# Fitting a minibinder to a Helicobacter methyltransferase

The surface this minibinder covers is an exposed β-strand flanked by aliphatic and aromatic side chains, with charged residues at its rim. It belongs to a class I SAM-dependent methyltransferase from Helicobacter.

Target sequence: MQSWENATYSGHCHLPFENESFEVVSLLAVLEHLYYPFDMMYEIARVLKPGGCLILTVPSHLAKPVLEFLSFRLKIVSEEEIRDHKRYYDRKDLASLVAASPHLRLVKHTYFQLGMNNFAVIEKER

Starting binder, 66 residues: MRIPLFFNGKYKIYDLTVKDDGDDLDIESEENDGYLEITIRFGDLTFRFLYALDDDDDFSQFEIEN

Backbone model:
Amino acid sequence: MQSWENATYSGHCHLPFENESFEVVSLLAVLEHLYYPFDMMYEIARVLKPGGCLILTVPSHLAKPVLEFLSFRLKIVSEEEIRDHKRYYDRKDLASLVAASPHLRLVKHTYFQLGMNNFAVIEKER
Amino acid sequence: MRIPLFFNGKYKIYDLTVKDDGDDLDIESEENDGYLEITIRFGDLTFRFLYALDDDDDFSQFEIEN
């Protein structure tokens, strides 16, 4: 079984699921670790049924200075975990990623953890 | 209804029975005490789970209720 992690190494993402298999897909703290987030979004759009939803969380730009301070100065958060973050996102970044993805639209967005994290619901068109 | 949940470099598929399958999918969130509660409603199914930034790769924190 191939995982989505193997796809990011090769530059091609292929989830081991058939087209239009799921009503909901969940990506929790995944997007910030991907070299090719659009390739993942393309595969999510493929495996979602029409009218299905992707839900996700991803750290915001505000999280970067806070996590770096806690990790590097106070040693509360692992430096290795923070250094594996490829990118931070705000609402505009997520909207742009979704707009570039076929058949997907951003339908809900909220910040949580004092604005340091994003929650989003993304719907595949019917 | 199957829900693949990707977390911490892994995924788990929750296979959930929906007896009264409506067309409406409703997803809500609420922040409580540093955790995000995510609620997925579809037909007679309610699937709810808690999410925190520093949680381990323990999928046991997820729960299902009707």
């Amino acid at each position: 079984m191939q995982s989505w992690e193997n796809a990011t190494y090769s530059g091609h993402c292929h989830l081991p699921f058939e087209n239009e298999s799921f009503e909901v897909v969940s990506l929790l703290a995944v997007l910030e670790h991907l070299y090719y987030p659009f390739d993942m979004m393309y595969e999510i759009a493929r495996v979602l049924k029409p009218g299905g939803c992707l839900i996700l969380t991803v750290p915001s730009h505000l999280a970067k200075p806070v996590l770096e301070f806690l990790s590097f100065r106070l040693k509360i958060v692992s430096e290795e975990e923070i250094r594996d973050h490829k990118r931070y996102y705000d609402r505009k970044d997520l909207a742009s990623l979704v707009a570039a993805s076929p058949h997907l639209r951003l339908v809900k967005h909220t910040y949580f953890q004092l604005g340091m994290n994003n929650f989003a619901v993304i719907e595949k068109e019917r | 209804m199957r829900i693949p949940l990707f977390f911490n470099g892994k995924y788990k598929i929750y296979d959930l029975t929906v007896k009264d399958d409506g067309d409406d999918l409703d997803i809500e969130s609420e922040e409580n005490d540093g955790y995000l509660e995510i609620t997925i409603r579809f037909g007679d199914l309610t699937f709810r789970f808690l999410y925190a930034l520093d949680d381990d790769d323990d999928f046991s924190q997820f729960e299902i209720e009707n």

All structures and binding changes here are computed, not measured. Each step applies several substitutions to the current lead, the best design so far.

## Step 1: P4I, L5I, S29A, D56P

In the binder's first strand, Pro4 touches target Phe22 and Val25, and Leu5 touches target Ser26 and Leu28. Binder Ser29 meets target Phe119, while Asp56, in a binder loop, has no steady partner.

The binder bearing these substitutions is predicted to far outperform the start and becomes the current lead. Its Ile4 reaches target Phe17 and adds a backbone hydrogen bond with target Val24, while its Arg2 pairs with target Glu23 and Val24. Proline lacks a backbone NH, so replacing it plausibly extends the strand pairing, though the other substitutions may contribute.

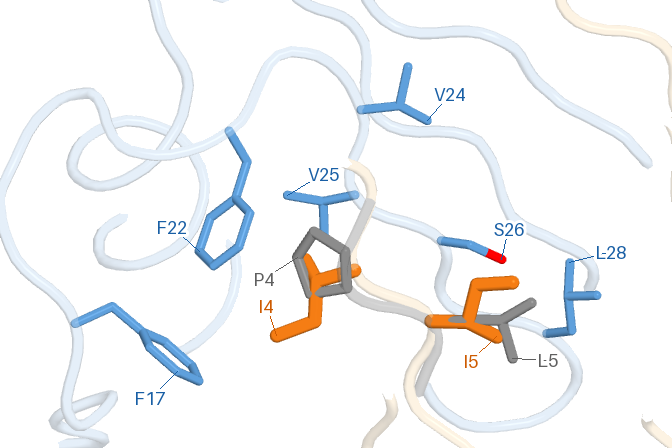
P4I and L5I beside target Phe17, Phe22 and Ser26, with old side chains gray, new ones orange and target residues blue. In every panel, a dashed line is a polar contact in that particular model; the text counts only contacts that most of the models share.

## Step 2: R2S, I4Q, F6I

Binder Arg2 and Ile4 rest on target Phe22, and binder Phe6 nestles among target Trp4, Leu15, Val25 and Leu27.

Upon substitution, the complex is expected to form less readily. Binder Ser2 loses pairing with target Val24, Gln4 loses target Val25, and Ile6 packs only against target Leu27. Thinner hydrophobic packing is a likely cause.

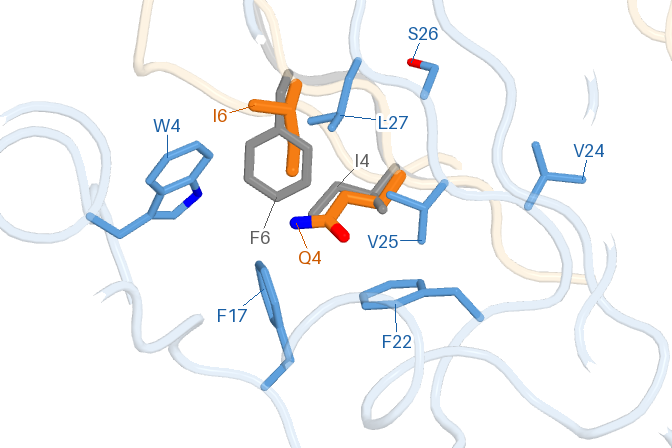
F6I and I4Q near target Phe17, Val25 and Leu27.

## Step 3: F6Y, I27W, L53I

Binder Phe6 sits by target Leu15, third-strand Ile27 covers target Cys53, Ile55 and Val121, and Leu53 meets target Phe112.

Introducing these substitutions lowers predicted affinity. Binder Ile53 keeps its neighbors, but Tyr6 turns toward target Ala7 and Tyr9, and Trp27 leaves target Cys53 and Ile55. The larger side chains may not fit the original sites.

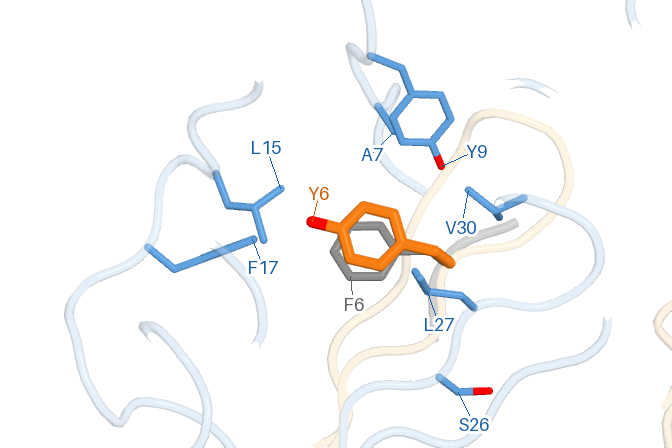
F6Y among target Ala7, Tyr9 and Leu27.

## Step 4: E28R, L36V, I38L

Binder Glu28 grazes target Lys108, while Leu36 and Ile38, on the binder's fourth strand, share target Phe119.

This variant falls far behind the current lead in the model. The binder shifts, and both its Val36 and Leu38 lose target Phe119, which its Arg28 only brushes. Shape seems to matter here as well as hydrophobicity.

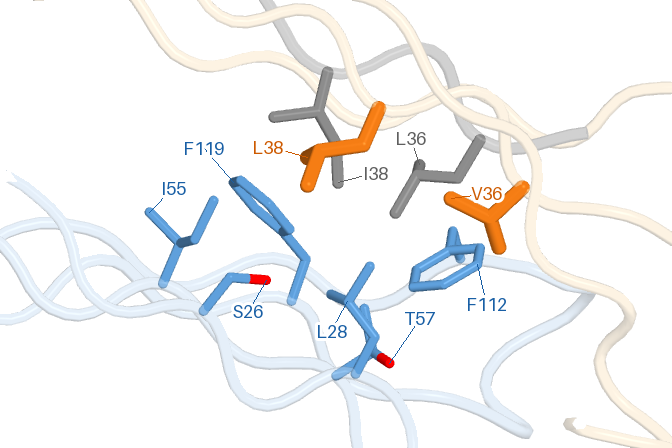
I38L and L36V near target Ile55, Phe112 and Phe119.

## Step 5: I4Q, D23W, I38M

Binder Ile4 contacts target Val25, Asp23's backbone bonds to target Arg126, and Ile38 touches target Ile55.

The modelled complex forms less readily. Binder Gln4 again loses target Val25, Trp23 only skims target Arg126, and Met38 trades target Ile55 for Leu28. Glutamine keeps the backbone bonds, hinting that side-chain packing also counts at position 4.

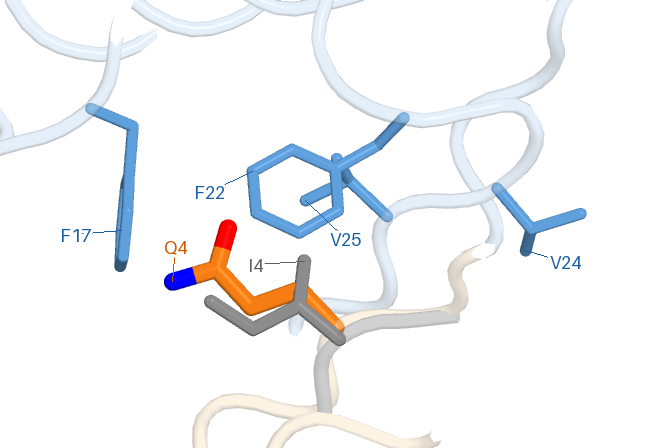
I4Q beside target Phe17, Phe22 and Val25.

## Step 6: I3V, F6M, F49W

Binder Ile3 lies on target Val24, Phe6 reaches target Val25, and fifth-strand Phe49 covers target Leu28 and Ile55.

These substitutions sharply lower computed affinity. The binder moves: Val3 keeps its partner, but Met6 loses target Val25 and Trp49 loses target Ile55. Methionine's flexibility or tryptophan's bulk could be responsible.

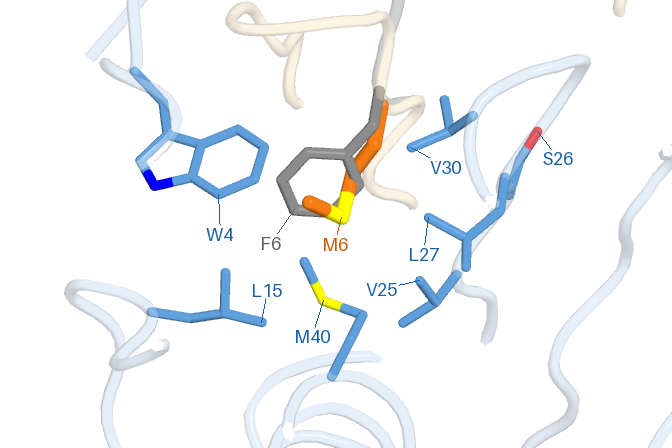
F6M among target Trp4, Leu15, Leu27 and Met40.

## Step 7: I5V, E28S, L36G, F49Y

Binder Ile5 touches target Ser26, Glu28 grazes target Lys108, Leu36 spans target Phe112 and Phe119, and Phe49 reaches target Ile55.

This binder is predicted to underperform the current lead by far. Its Val5 adds target Leu28, but Ser28 and Gly36 make no steady contact, and Tyr49 swaps target Ile55 for a hydrogen bond to target Ser26. That bond probably cannot repay the lost packing.

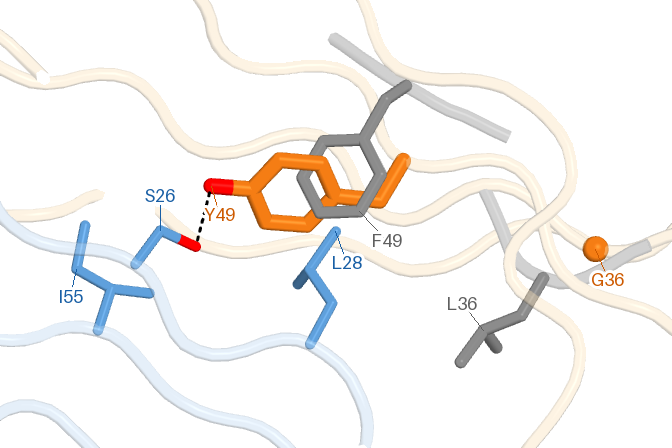
F49Y and L36G near target Ser26, Leu28 and Ile55, with the old binder overlaid on the new pose.

## Step 8: I4V, F6K, E31F

Binder Ile4 and Phe6 flank target Val25, while binder Glu31 hydrogen-bonds to target Gln113's backbone.

With these changes, the complex is expected to form far less readily. No reliable placement emerges, so the new contacts are unknown. Lysine's charge in a hydrophobic pocket is one suspect.

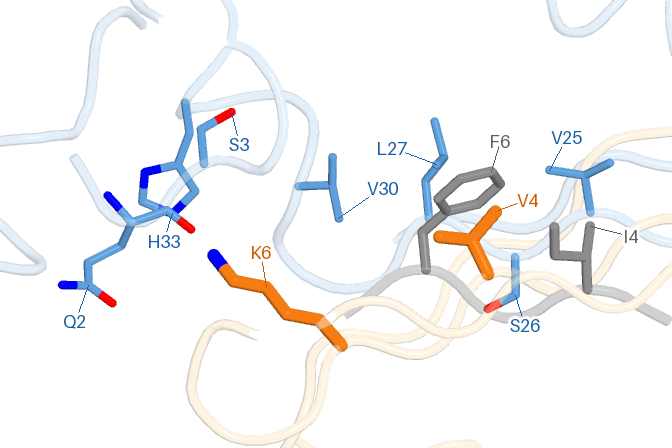
F6K and I4V overlaid on the earlier pose, near target Val25 and Leu27.

## Step 9: Y11G, L25I, A29V

Binder Tyr11 touches target Phe17, loop residue Leu25 meets target Val24, Gly52 and Cys53, and Ala29 faces target Phe119.

Introducing these substitutions roughly preserves predicted affinity, and the current lead stays. Binder Gly11 loses target Phe17, Ile25 exchanges target Gly52 for Glu23, and Val29 keeps its partner. The effects may be small or may cancel.

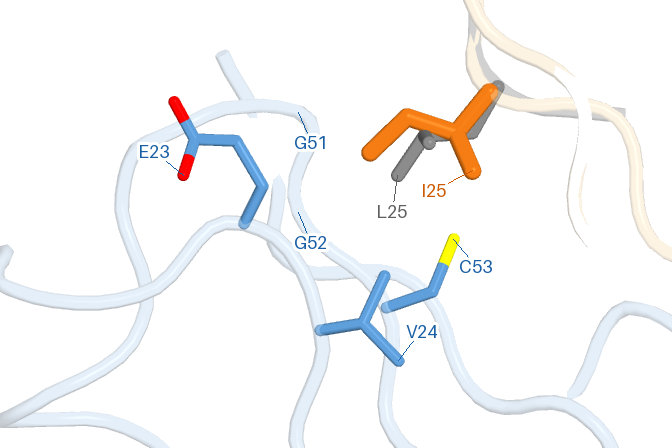
L25I beside target Glu23, Val24 and Cys53.

## Step 10: I3V, K19Y, L25I

Binder Ile3 and Leu25 share target Val24, and Lys19, in a binder loop, has no steady contact.

This variant outperforms the current lead in the model and replaces it. Its Val3 keeps target Val24, Tyr19 remains unengaged, and Ile25 repeats the previous step's exchange. The contacts do not explain the gain.

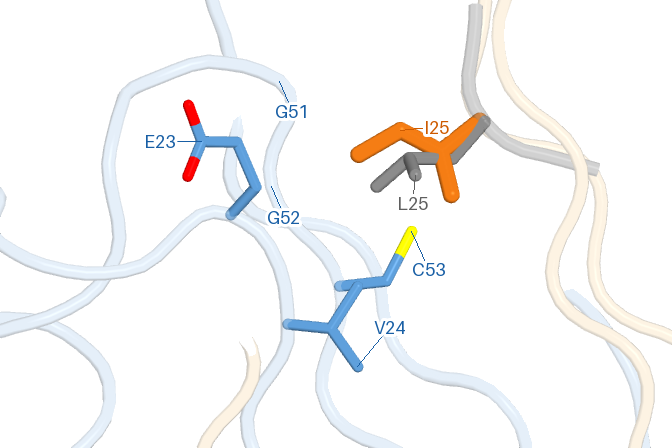
L25I near target Glu23, Gly52 and Cys53.

## Step 11: R2Y, F7H, K10E

Binder Arg2 rests on target Phe22, Phe7 brushes target Leu28 and Val30, and Lys10 touches target Met1.

The predicted complex forms far less readily. Binder Tyr2 keeps its contacts, while His7 and Glu10 add hydrogen bonds to target Leu28 and Trp4, respectively. However, binder Ile5 and Phe6 lose their hold on target Leu28, so the paired strand may be fraying.

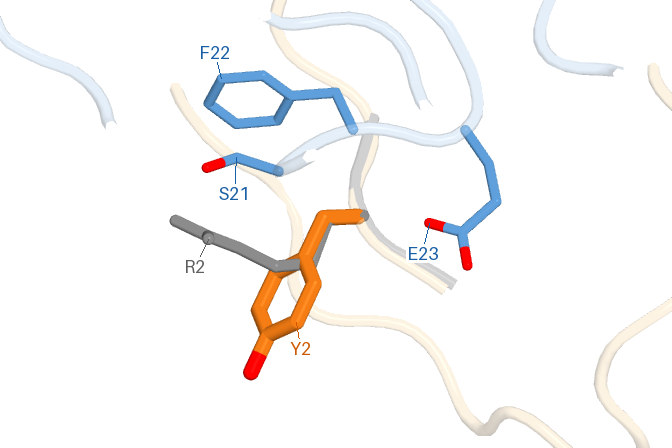
R2Y beside target Ser21, Phe22 and Glu23.

## Step 12: V3T, I4L, I40R

Binder Val3 and fourth-strand Ile40 press on target Val24, and binder Ile4 meets target Phe17, Phe22 and Val25.

These substitutions greatly lower computed affinity, leaving no dependable bound structure. Polar threonine and charged arginine probably suit the target's valine poorly.

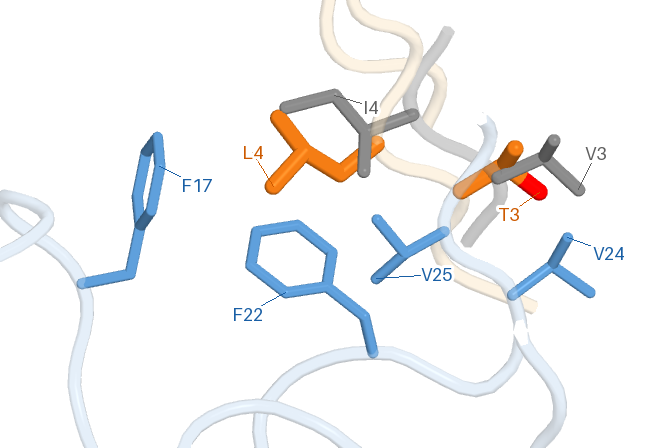
I4L and V3T near target Phe22, Val24 and Val25.

## Step 13: N8D, K10R, D24E

Binder Asn8 has no steady partner, Lys10 touches target Met1, and Asp24 forms a salt bridge with target Arg126.

This binder is predicted to match the current lead, which is retained. Its Asp8 grazes target Tyr9, Arg10 moves to target Trp4 and Glu5, and Glu24 loses the bridge, which may therefore contribute little.

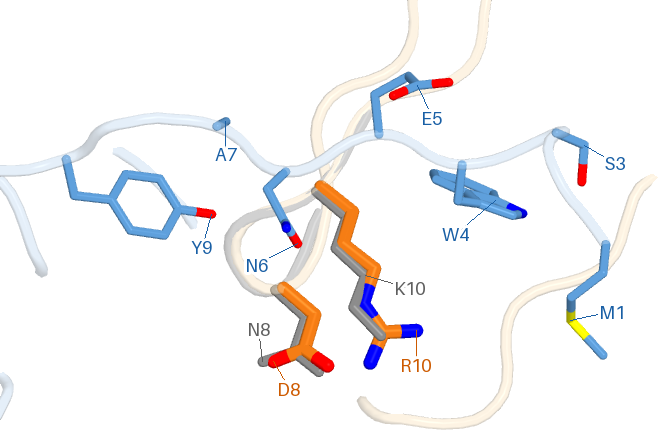
K10R and N8D near target Trp4, Glu5 and Tyr9.

## Step 14: V3I, F7Y, D24T

Binder Val3 contacts target Val24, Phe7 skims target Leu28, and Asp24 pairs with target Arg126.

The modelled complex forms about as readily, so nothing is carried forward. Binder Ile3 keeps target Val24, Tyr7 stays peripheral, and Thr24 gives up the salt bridge, again suggesting it is dispensable.

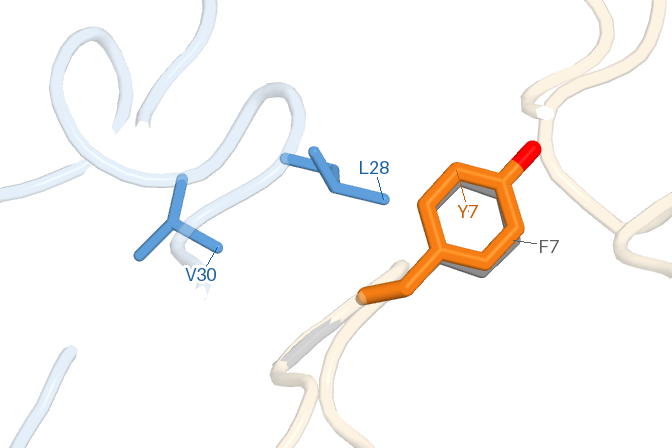
F7Y beside target Leu28 and Val30.

## Step 15: R2F, F6W, I40H

Binder Arg2 touches target Phe22, Phe6 sits among target Leu15, Val25 and Leu27, and Ile40 meets target Val24.

Introducing these rings sharply lowers predicted affinity, and the binder's placement becomes uncertain. Tryptophan may crowd its pocket, and histidine may be too polar.

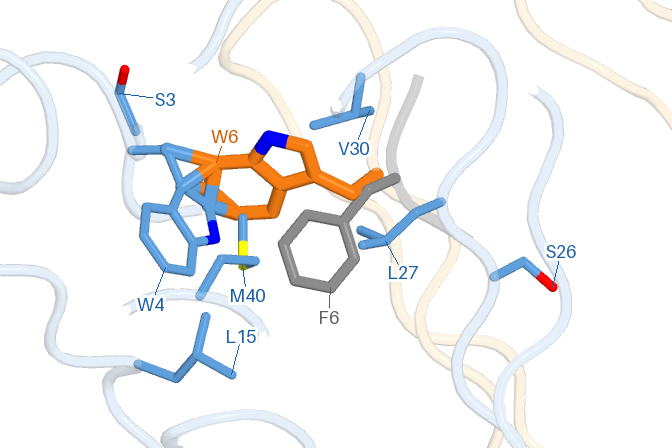
F6W among target Trp4, Leu15 and Leu27.

## Step 16: I4Y, D24Q, F49M

Binder Ile4 lies against target Phe17, Phe22 and Val25, Asp24 pairs with target Arg126, and Phe49 touches target Ile55.

This variant is expected to underperform the current lead. Its Tyr4 and Met49 keep those partners, while Gln24 loses the bridge. Binder Ile5 loses target Leu28 and Phe6 loses target Val25, perhaps because the bulky tyrosine displaces them.

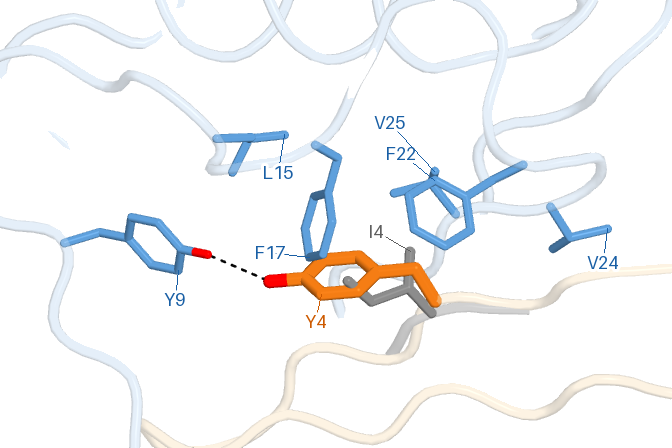
I4Y among target Phe17, Phe22 and Val25.

## Step 17: F6W, Y11A, I40K, L53F

Binder Phe6 meets target Leu15, Tyr11 engages target Gln2, Trp4 and Phe17, Ile40 touches target Val24, and Leu53 covers target Phe112.

Upon substitution, the computed complex forms far less readily and has no trustworthy arrangement. Tryptophan at position 6 again accompanies a polar residue at 40, and either could be disruptive.

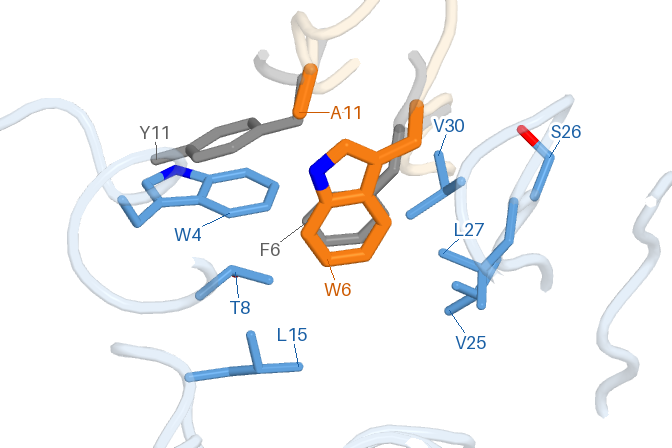
F6W and Y11A near target Trp4, Leu15 and Leu27.

## Step 18: I5N, G9M, A29E, L36F

Binder Ile5 touches target Ser26 and Leu28, Gly9 pairs with target Trp4, and Ala29 and Leu36 meet target Phe119 and Phe112, respectively.

These substitutions greatly lower predicted affinity. The binder shifts, though Met9 keeps its backbone bond. Binder Asn5 and Glu29 trade hydrophobic partners for hydrogen bonds to target Ser26 and Gln113, and binder Phe36 disengages. Lost nonpolar packing is the likely cost.

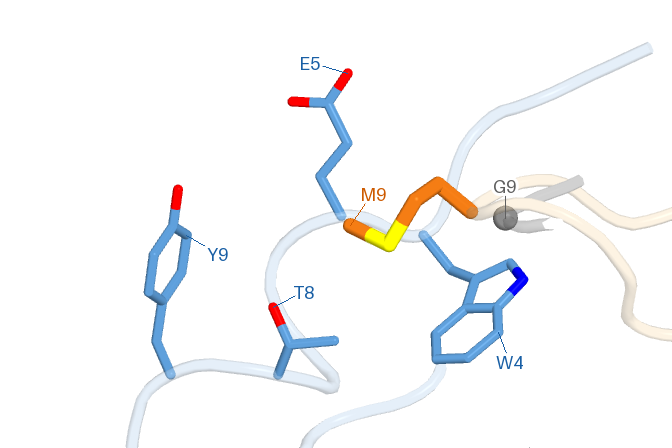
G9M beside target Trp4, Glu5 and Tyr9.

## What this target wants

The best design comes from step 10. It carries I3V, P4I, L5I, K19Y, L25I, S29A and D56P, and is predicted to bind far better than the start, with a confidently modelled interface.

Final sequence: MRVIIFFNGKYKIYDLTVYDDGDDIDIEAEENDGYLEITIRFGDLTFRFLYALDDPDDFSQFEIEN

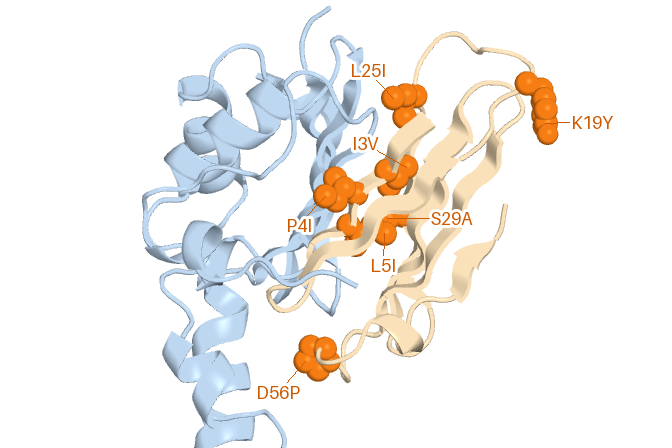
The final complex, with the target pale blue, the binder pale orange and substituted side chains as orange spheres.

The predictions favor a binder strand that pairs with target Glu23 through Leu28, with isoleucine at position 4 against target Phe17, Phe22 and Val25, and phenylalanine at 6 against target Leu15, Val25 and Leu27. They also favor aliphatic side chains at binder positions 3, 25 and 40 around target Val24. Binder Ile27, Leu36, Ile38 and Phe49 cover target Ile55, Phe112 and Phe119, alongside a small nonpolar residue at 29. The salt bridge to target Arg126 looks optional.

Because substitutions always come in groups, individual preferences remain inferences. Still, the predictions argue against proline, glutamine or tyrosine at binder position 4, replacing binder Phe6 or Leu36, placing polar or charged residues at 40, and trading hydrophobic packing for side-chain hydrogen bonds.